# Designing a minibinder against a DUF4325 domain

This site poses a problem of mixed chemistry. Aromatic and aliphatic side chains lie among acids and bases on a mostly helical surface, so a binder must cover nonpolar patches without stranding charges away from water. The target is a DUF4325 domain-containing protein from Eubacteriales, and the binder is a 93-residue helical minibinder.

Target sequence: MDNVIRLEFEKSLSGLAGYDFGLAVYYEQIEKKVNLEGKNILVFPDNVQRVASSFTQGLFAEIVKKIGYDGVEKKIEIRARTKELAYRIYEDLIF

Starting binder: QDKNVLTKEEREKAKNIFKPLKDKAVEKGDYEFARKLILAFFSALVKYKKKTGKSPSEELKKALANTDINPDDSLEEIKTKMHNFVKEFIKNQ

Backbone model:
């Protein structure tokens, strides 16, 4: 059974940036909800239209440390406003 | 496959060579294939550097980007194809 984690931001916020902001969101909204033994779906709300690579790096830093990039691919599915945005978040994590 | 095995410069150079391959998948809307390609490509480069201690050459990166990969291949199949190529590339050096 998939574990759905819905990220929440101010409705007026269309862009996410900053490593420290990403890291804070991880600790505030993901750490206690994520189950790295199973599949997780991480959902960015539709008001988010842009995600800077710095935010992605901060958001995933602890997860990558625990399970590696292969682990993220297997255990974390990213959903966002569009499939293209979701892919770009994943791409920024790897690059 | 850690980011830290490849230096920032190595990753940037690899990204530039990989971009045309990824762009073809993205243009077709095949984001799952694009994701598998990225992971397998960088996994292969990490494997090369861990085995040889050497920075991946432009020749290796271009050859991996041109390895014949079926869009329907699983991640494990793509990794196997690219890792096998790395193994043969090392033997022929």
């Amino acid at each position: 059974m998939d574990n759905v984690i819905r990220l929440e931001f101010e409705k007026s916020l269309s862009g996410l940036a900053g490593y420290d902001f990403g890291l804070a969101v991880y600790y505030e909204q993901i750490e206690k909800k994520v189950n790295l033994e199973g599949k997780n779906i991480l959902v960015f709300p539709d008001n988010v239209q842009r995600v800077a690579s710095s935010f992605t790096q901060g958001l995933f830093a602890e997860i990558v440390k625990k399970i590696g990039y292969d682990g993220v691919e297997k255990k974390i599915e990213i959903r966002a406003r569009t499939k293209e945005l979701a892919y770009r978040i994943y791409e920024d994590l790897i690059f | 496959q850690d980011k830290n095995v490849l230096t920032k410069e190595e990753r940037e150079k690899a990204k530039n060579i990989f971009k045309p391959l990824k762009d073809k998948a993205v243009e077709k809307g095949d984001y799952e294939f694009a994701r598998k390609l990225i992971l397998a490509f960088f996994s292969a480069l990490v494997k090369y550097k861990k085995k040889t201690g050497k920075s991946p050459s432009e020749e290796l990166k271009k050859a991996l980007a041109n390895t014949d990969i079926n869009p329907d291949d699983s991640l494990e199949e793509i990794k196997t194809k690219m890792h096998n190529f790395v193994k043969e590339f090392i033997k022929n050096q």

All structures here are predicted, and the binding outcomes are computed from them rather than measured.

At the start, binder helices 1 and 2 face target Y87, Y90, I94 and F95, while helix 4 meets target D70 and E73. Each design is built on the incumbent, the best design so far, and compared with it. Target residues are always labelled as such, and all others belong to the binder.

Design 1. K3P and V5L alter the N-terminal loop. K3 hydrogen-bonds to target Q57 and the backbone of target L93 and rests against target Y69, while V5 has no regular partner. The pair is predicted to be binding-neutral, so the starting design stays. P3 touches target V64 and Y69 and forms a backbone hydrogen bond to the latter, perhaps offsetting what lysine provided. L5 stays unengaged.

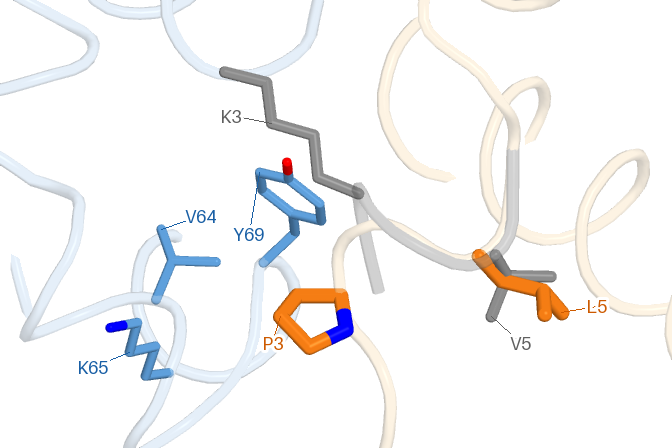
K3P and V5L near target V64, K65 and Y69, with the old binder laid onto the new pose, old side chains in gray, new ones in orange and target residues in blue. Throughout, dashed lines are the polar contacts of just the one model drawn; the text follows the consensus of the predictions, so the two can differ.

Design 2. K15Y replaces a helix 1 lysine lying against target F95, and Y31H replaces a helix 2 tyrosine spanning target K83, E84 and Y87. Judged against the incumbent, they confer greatly diminished predicted binding. The binder cannot be placed reliably, so there are no new contacts to read. Histidine may cover too little surface, but either mutation could be responsible.

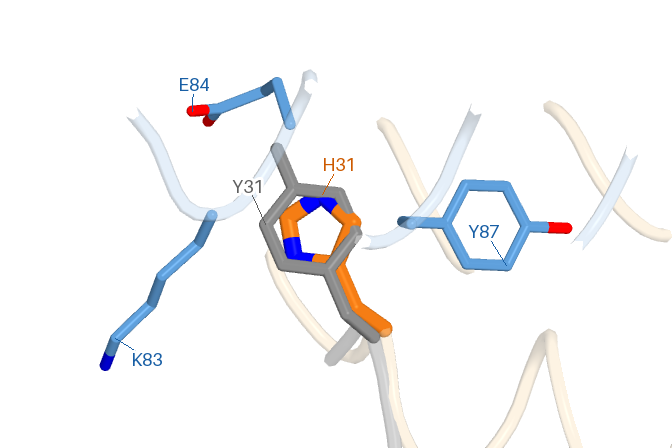
Y31H beside target K83, E84 and Y87.

Design 3. R11E in helix 1 joins A34M, I38E and L39I in helix 2. R11 grazes target I94 and F95, A34 touches target Y87, I38 sits among target Y87, E91, I94 and F95, and L39 meets target Y69, D70 and E73. The mutations severely compromise predicted affinity, leaving no trustworthy pose. I38E is a natural suspect, since it would put a carboxylate among nonpolar groups and beside another acid.

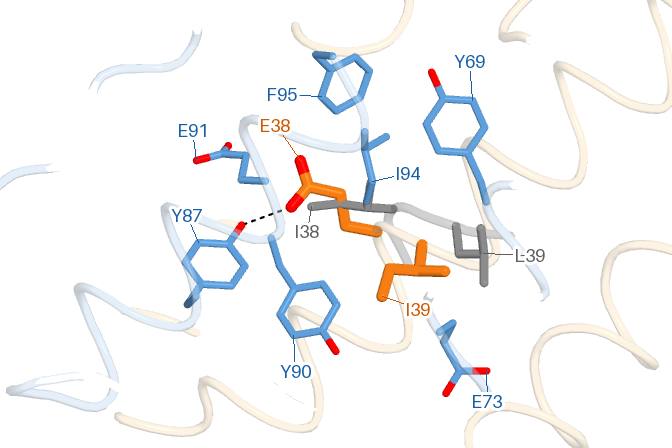
I38E and L39I with target Y69, E73, Y87, E91, I94 and F95.

Design 4. K22Y changes a helix 1 lysine that touches target Y87 and forms a salt bridge with target E91. R35Q changes a helix 2 arginine lying along target Y90. The computed binding call is a large loss, and the binder's placement is uncertain. Removing positive charge near an acid-rich surface may contribute, as may the bulk of the new ring.

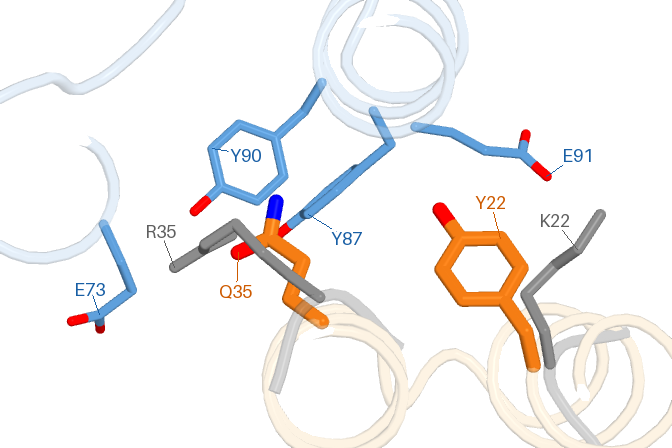
K22Y and R35Q with target E73, Y87, Y90 and E91.

Design 5. R11I, V26F, L39Y and F42L span helices 1 and 2. R11 brushes target I94 and F95, which F42 contacts more fully. V26 touches target Y87, and L39 meets target Y69, D70 and E73. The set is a large loss for predicted binding. No dependable complex emerges, so contacts cannot tell us which mutation does the damage.

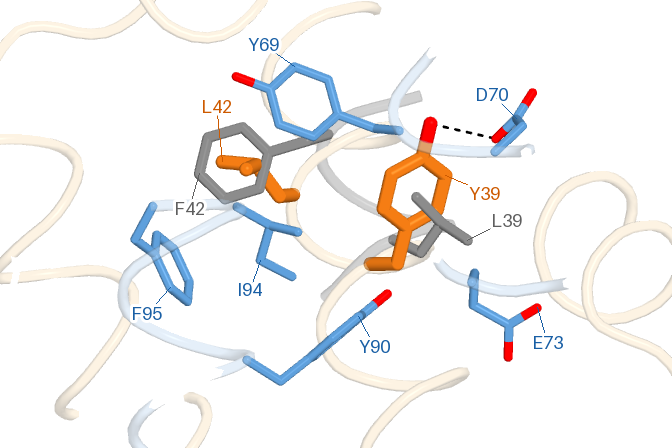
L39Y and F42L with target Y69, D70, E73, I94 and F95.

Design 6. K3P and V5L return, with L39F and K47L in helix 2. K3 engages target Q57, Y69 and L93, L39 lies against target Y69, D70 and E73, and V5 and K47 lack lasting contacts. Judged against the incumbent, the set confers greatly improved predicted binding, and all four mutations are carried forward. F39 keeps target E73 and reaches target Y90 and I94, F42 shifts from target F95 to Y69, and P3 touches target V64. Since the loop pair was neutral before and L47 stays clear of the target, the likeliest cause is the phenyl ring covering more nonpolar surface.

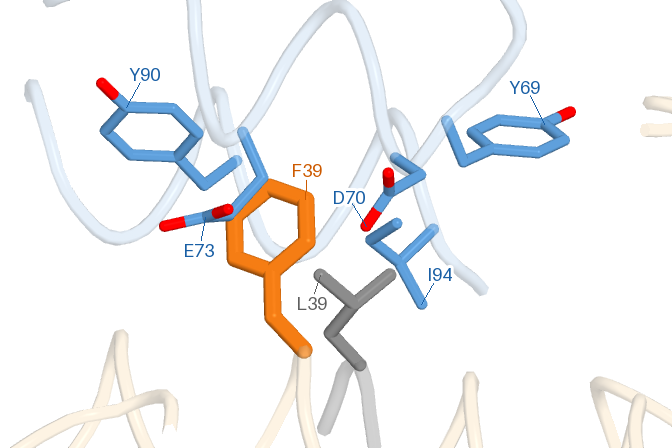
L39F among target Y69, D70, E73, Y90 and I94.

Design 7. R11M removes an arginine that now hydrogen-bonds to target Y69 and leans on target Y69 and F95. F39L removes the ring lying against target E73, Y90 and I94. The mutations sharply compromise modelled affinity. M11 only skims target I94, and L39 falls short of target Y90, so both probably contribute.

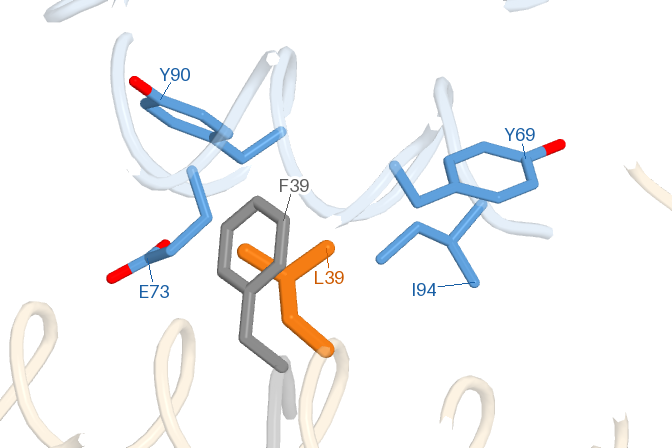
F39L with target Y69, E73, Y90 and I94.

Design 8. K15A shortens a side chain touching target F95, while F39Y adds a hydroxyl to the ring beside target E73, Y90 and I94. The predicted binding call is a large loss. A15 still touches target F95, but Y39 hydrogen-bonds to target D70 and leaves target Y90 and I94. The hydroxyl seems to draw the ring toward the acids, and a new hydrogen bond need not repay lost nonpolar contact.

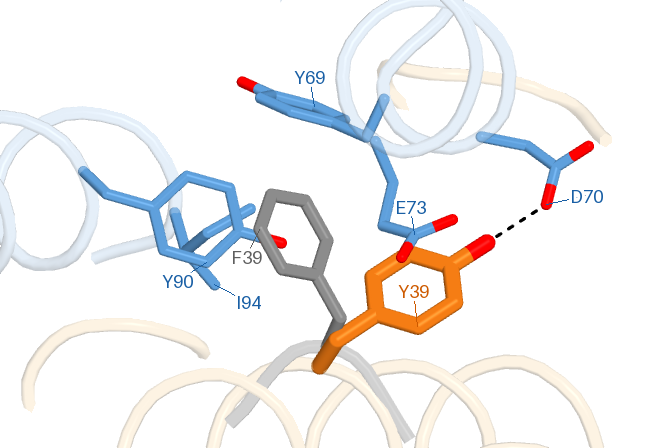
F39Y with target D70, E73, Y90 and I94.

Design 9. P3Y replaces the proline touching target V64, and F39L again takes the ring from target E73, Y90 and I94. The pair is a large loss for computed binding. Y3 spreads across target V64, K65 and Y69, whereas L39 contacts only target Y69 and E73. Extra contact in the loop apparently cannot make up for the missing ring.

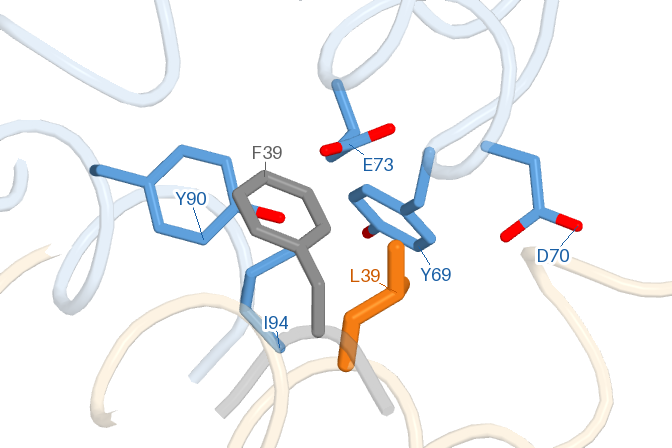
F39L beside target Y69, D70, E73, Y90 and I94.

Design 10. A34L enlarges the alanine facing target Y87, and R35E reverses the charge beside target Y90. Judged against the incumbent, they confer diminished predicted binding. Both positions keep their partners, E35 also reaches target Y87, and E32 gains a salt bridge with target K83. These contacts do not explain the loss, though crowding or the added negative charge might.

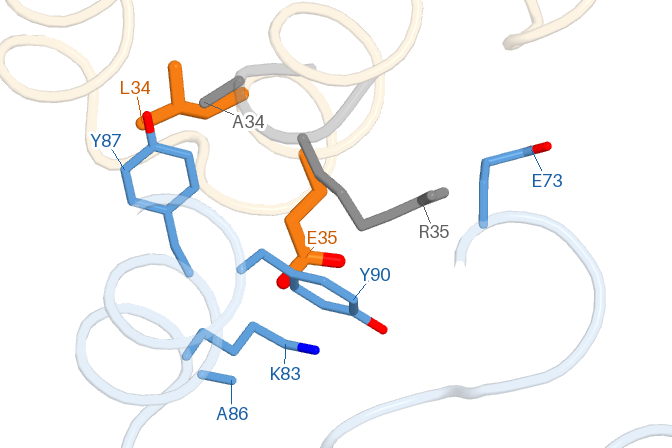
A34L and R35E with target E73, K83, Y87 and Y90.

Design 11. I38V trims a side chain touching target E91, I94 and F95, and F41Q replaces a helix 2 ring that grazes target F95. The mutations compromise predicted affinity. V38 keeps those partners and adds target Y87, while Q41 has no stable contact and P3 loses target V64. Suspicion falls more on F41Q, which puts a polar amide at the edge of a nonpolar patch.

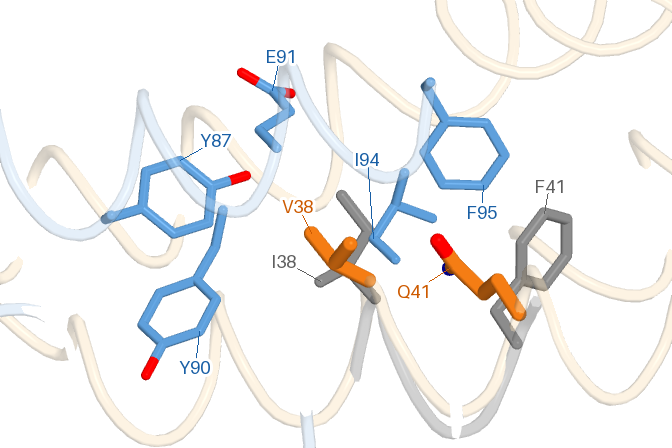
I38V and F41Q with target Y87, E91, I94 and F95.

Design 12. K22L replaces the lysine paired with target E91, and F42A removes a ring resting on target Y69 and I94. The computed binding call is a gain, and both mutations enter the incumbent. L22 only brushes target Y87 and E91, and A42 retains target Y69. Elsewhere, L5 takes over target V64 from P3, L6 meets target Y69, and R11 meets target I94. A smaller residue at 42 may let its neighbours settle closer, although neither mutation is tested alone.

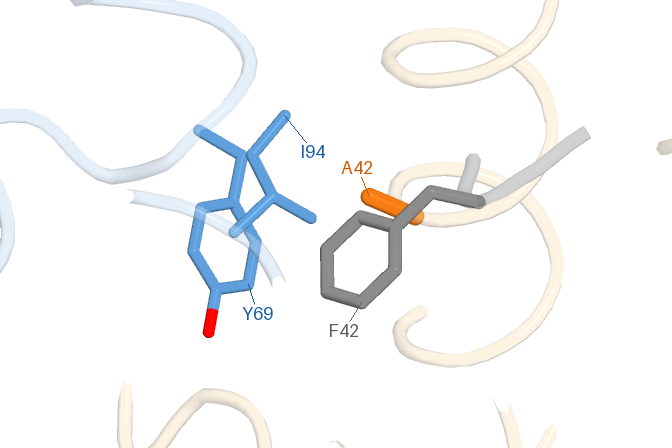
F42A beside target Y69 and I94.

Design 13. N4S changes a loop residue with no regular partner, and F39L replaces a ring now surrounded by target Y69, V72, E73, Y90 and I94. The pair is a large loss for predicted binding. L39 keeps all of these except target V72, but L5 loses target V64, and L6 and A42 lose target Y69. The ring may therefore help seat other parts of the binder.

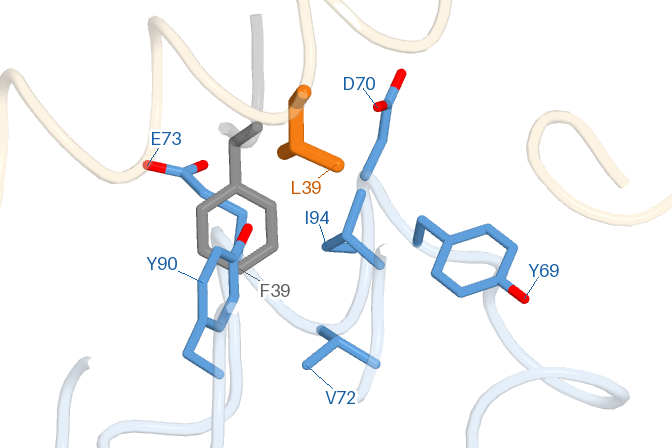
F39L among target Y69, V72, E73, Y90 and I94.

Design 14. K15L changes the lysine on target F95, and A34I enlarges the alanine on target Y87. Judged against the incumbent, they confer much weaker modelled binding. Both contacts persist, but salt bridges from K19 to target E91 and from D23 to target R88 disappear. A branched side chain at 34 may act as a wedge that shifts helix 1.

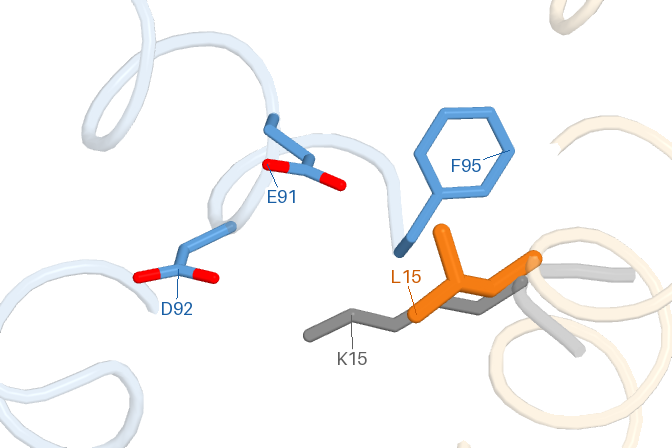
K15L near target E91, D92 and F95.

Design 15. A14E puts an acid at a helix 1 position touching target F95, and A34V adds branching against target Y87. The mutations strongly compromise expected affinity. E14 hardly reaches target F95, while V34 stays on target Y87. The K19 and D23 salt bridges vanish again, although R35 gains one with target E73. This fits crowding at 34, but a charge beside the target's phenyl ring could also be costly.

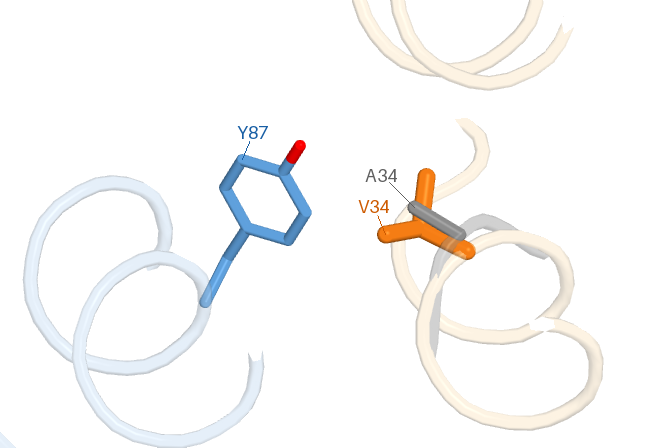
A34V beside target Y87.

Design 16. V26M lengthens the side chain on target Y87, and L75F enlarges a helix 4 residue on target E73. The predicted binding call is a loss. Both keep their partners, M26 adds target E84, and R35 forms a salt bridge with target E73. The contacts offer no clear reason for the decline.

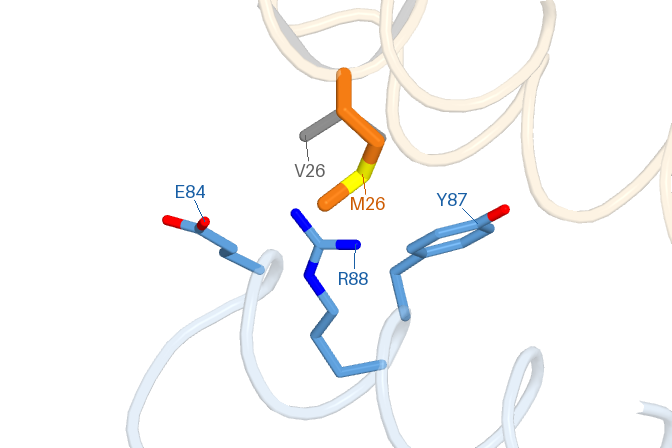
V26M with target E84, Y87 and R88.

Design 17. V26Y, Y31K, L45W and K79Y arrive together. V26 touches target Y87, Y31 covers target K83, E84 and Y87, L45 in helix 2 has no regular partner, and K79 in helix 4 pairs with target D70. The set is a large loss for computed binding. Y26 hydrogen-bonds to target Y87 and E91, but K31 retains only target Y87, Y79 touches target D70 without a salt bridge, and W45 stays unengaged. F18 also leaves target F95, so several losses probably add up.

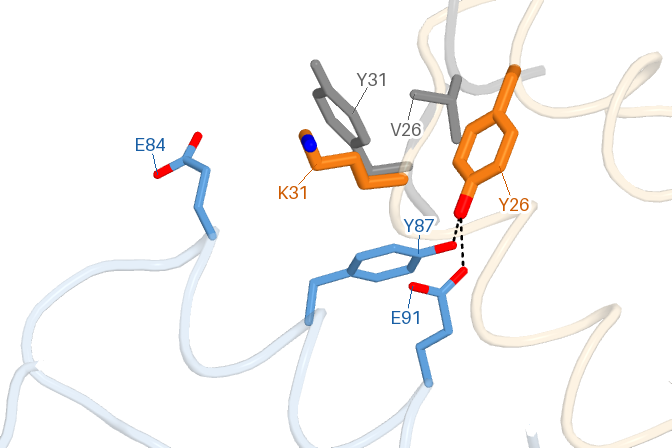
V26Y and Y31K near target E84, Y87 and E91, with the old binder laid onto the new pose.

Design 18. L5I, R11K, K15R and F39I each preserve charge or nonpolar character. L5 touches target V64 and Y69, R11 engages target Q57, I94 and F95, K15 rests on target F95, and F39 contacts target Y69, V72, E73, Y90 and I94. Judged against the incumbent, the set confers diminished predicted binding. I5 loses target V64, K11 loses target I94, and I39 loses target V72. R15 gains salt bridges with target E91 and D92, which may soften the cost.

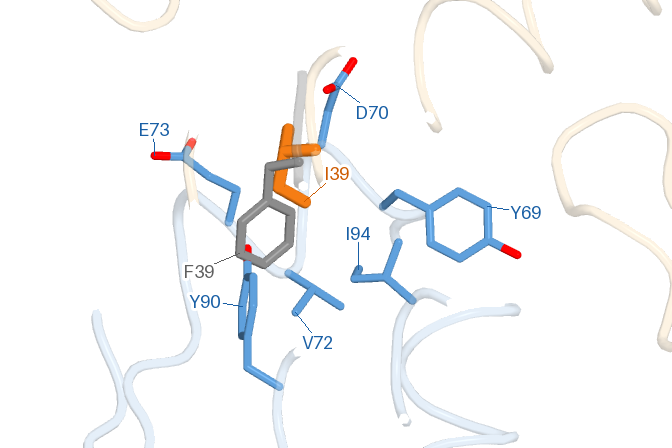
F39I among target Y69, V72, E73, Y90 and I94.

Design 19. D23E lengthens a helix 1 acid that pairs with target R88 and lies near target E91. I38V shortens the side chain among target Y87, E91, I94 and F95. The mutations boost predicted affinity, and both are kept. Each retains its neighbours, while Y31 gains a hydrogen bond to target E84 and A42 reaches target I94. A subtle reseating seems likely, though the credit cannot be divided. The result also supports the suspicion about F41Q in design 11.

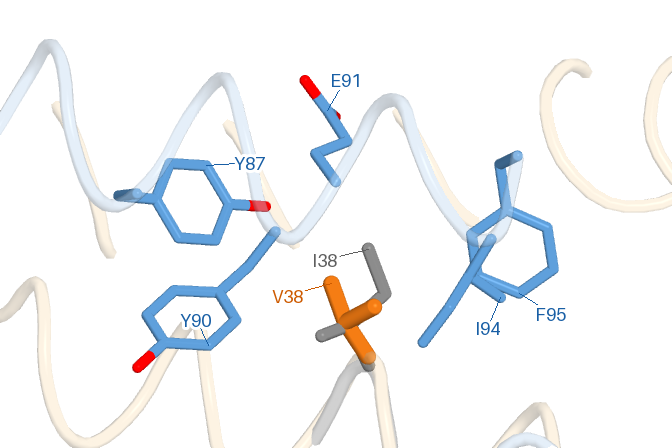
I38V with target Y87, Y90, E91, I94 and F95.

Design 19 is the overall best, with a confidently modelled interface and far better predicted binding than the start. It carries K3P, V5L, K22L, D23E, I38V, L39F, F42A and K47L.

Final binder: QDPNLLTKEEREKAKNIFKPLLEKAVEKGDYEFARKLVFAFASALVLYKKKTGKSPSEELKKALANTDINPDDSLEEIKTKMHNFVKEFIKNQ

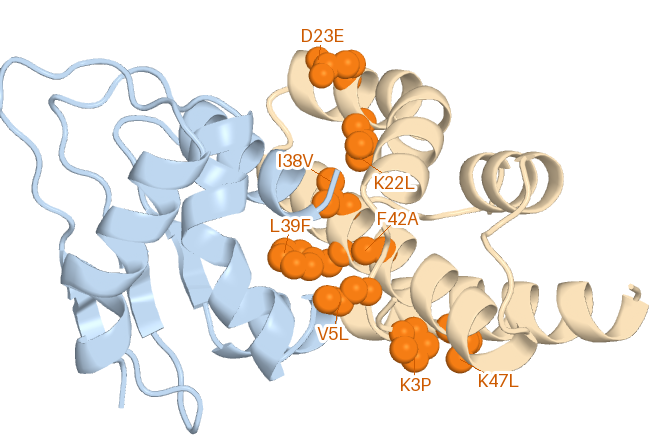
The final complex, with the target in pale blue, the binder in pale orange and side chains that differ from the start as orange spheres.

What does this target want from a binder? The predictions most clearly favor phenylalanine at 39, against target V72, E73, Y90 and I94. Every design that replaces it with leucine, isoleucine or tyrosine fares worse, though always alongside other mutations. Around it they favor compact nonpolar side chains: alanine at 34 against target Y87, valine at 38, and alanine at 42 against target Y69 and I94. R11, A14, K15, F18 and F41 surround target F95, while V26 and Y31 cover target Y87 and the loop leucines cover target V64 and Y69.

At the rim, the favored design pairs K19 with target E91, E23 with target R88, and K79 with target D70. With the caution that mutations came in groups, the predictions argue against bulk at 34, acids at 14 or 38, a polar residue at 41, and giving up R11, Y31 or R35. They favor preserving the fit of the nonpolar centre over adding a hydrogen bond or salt bridge at its expense.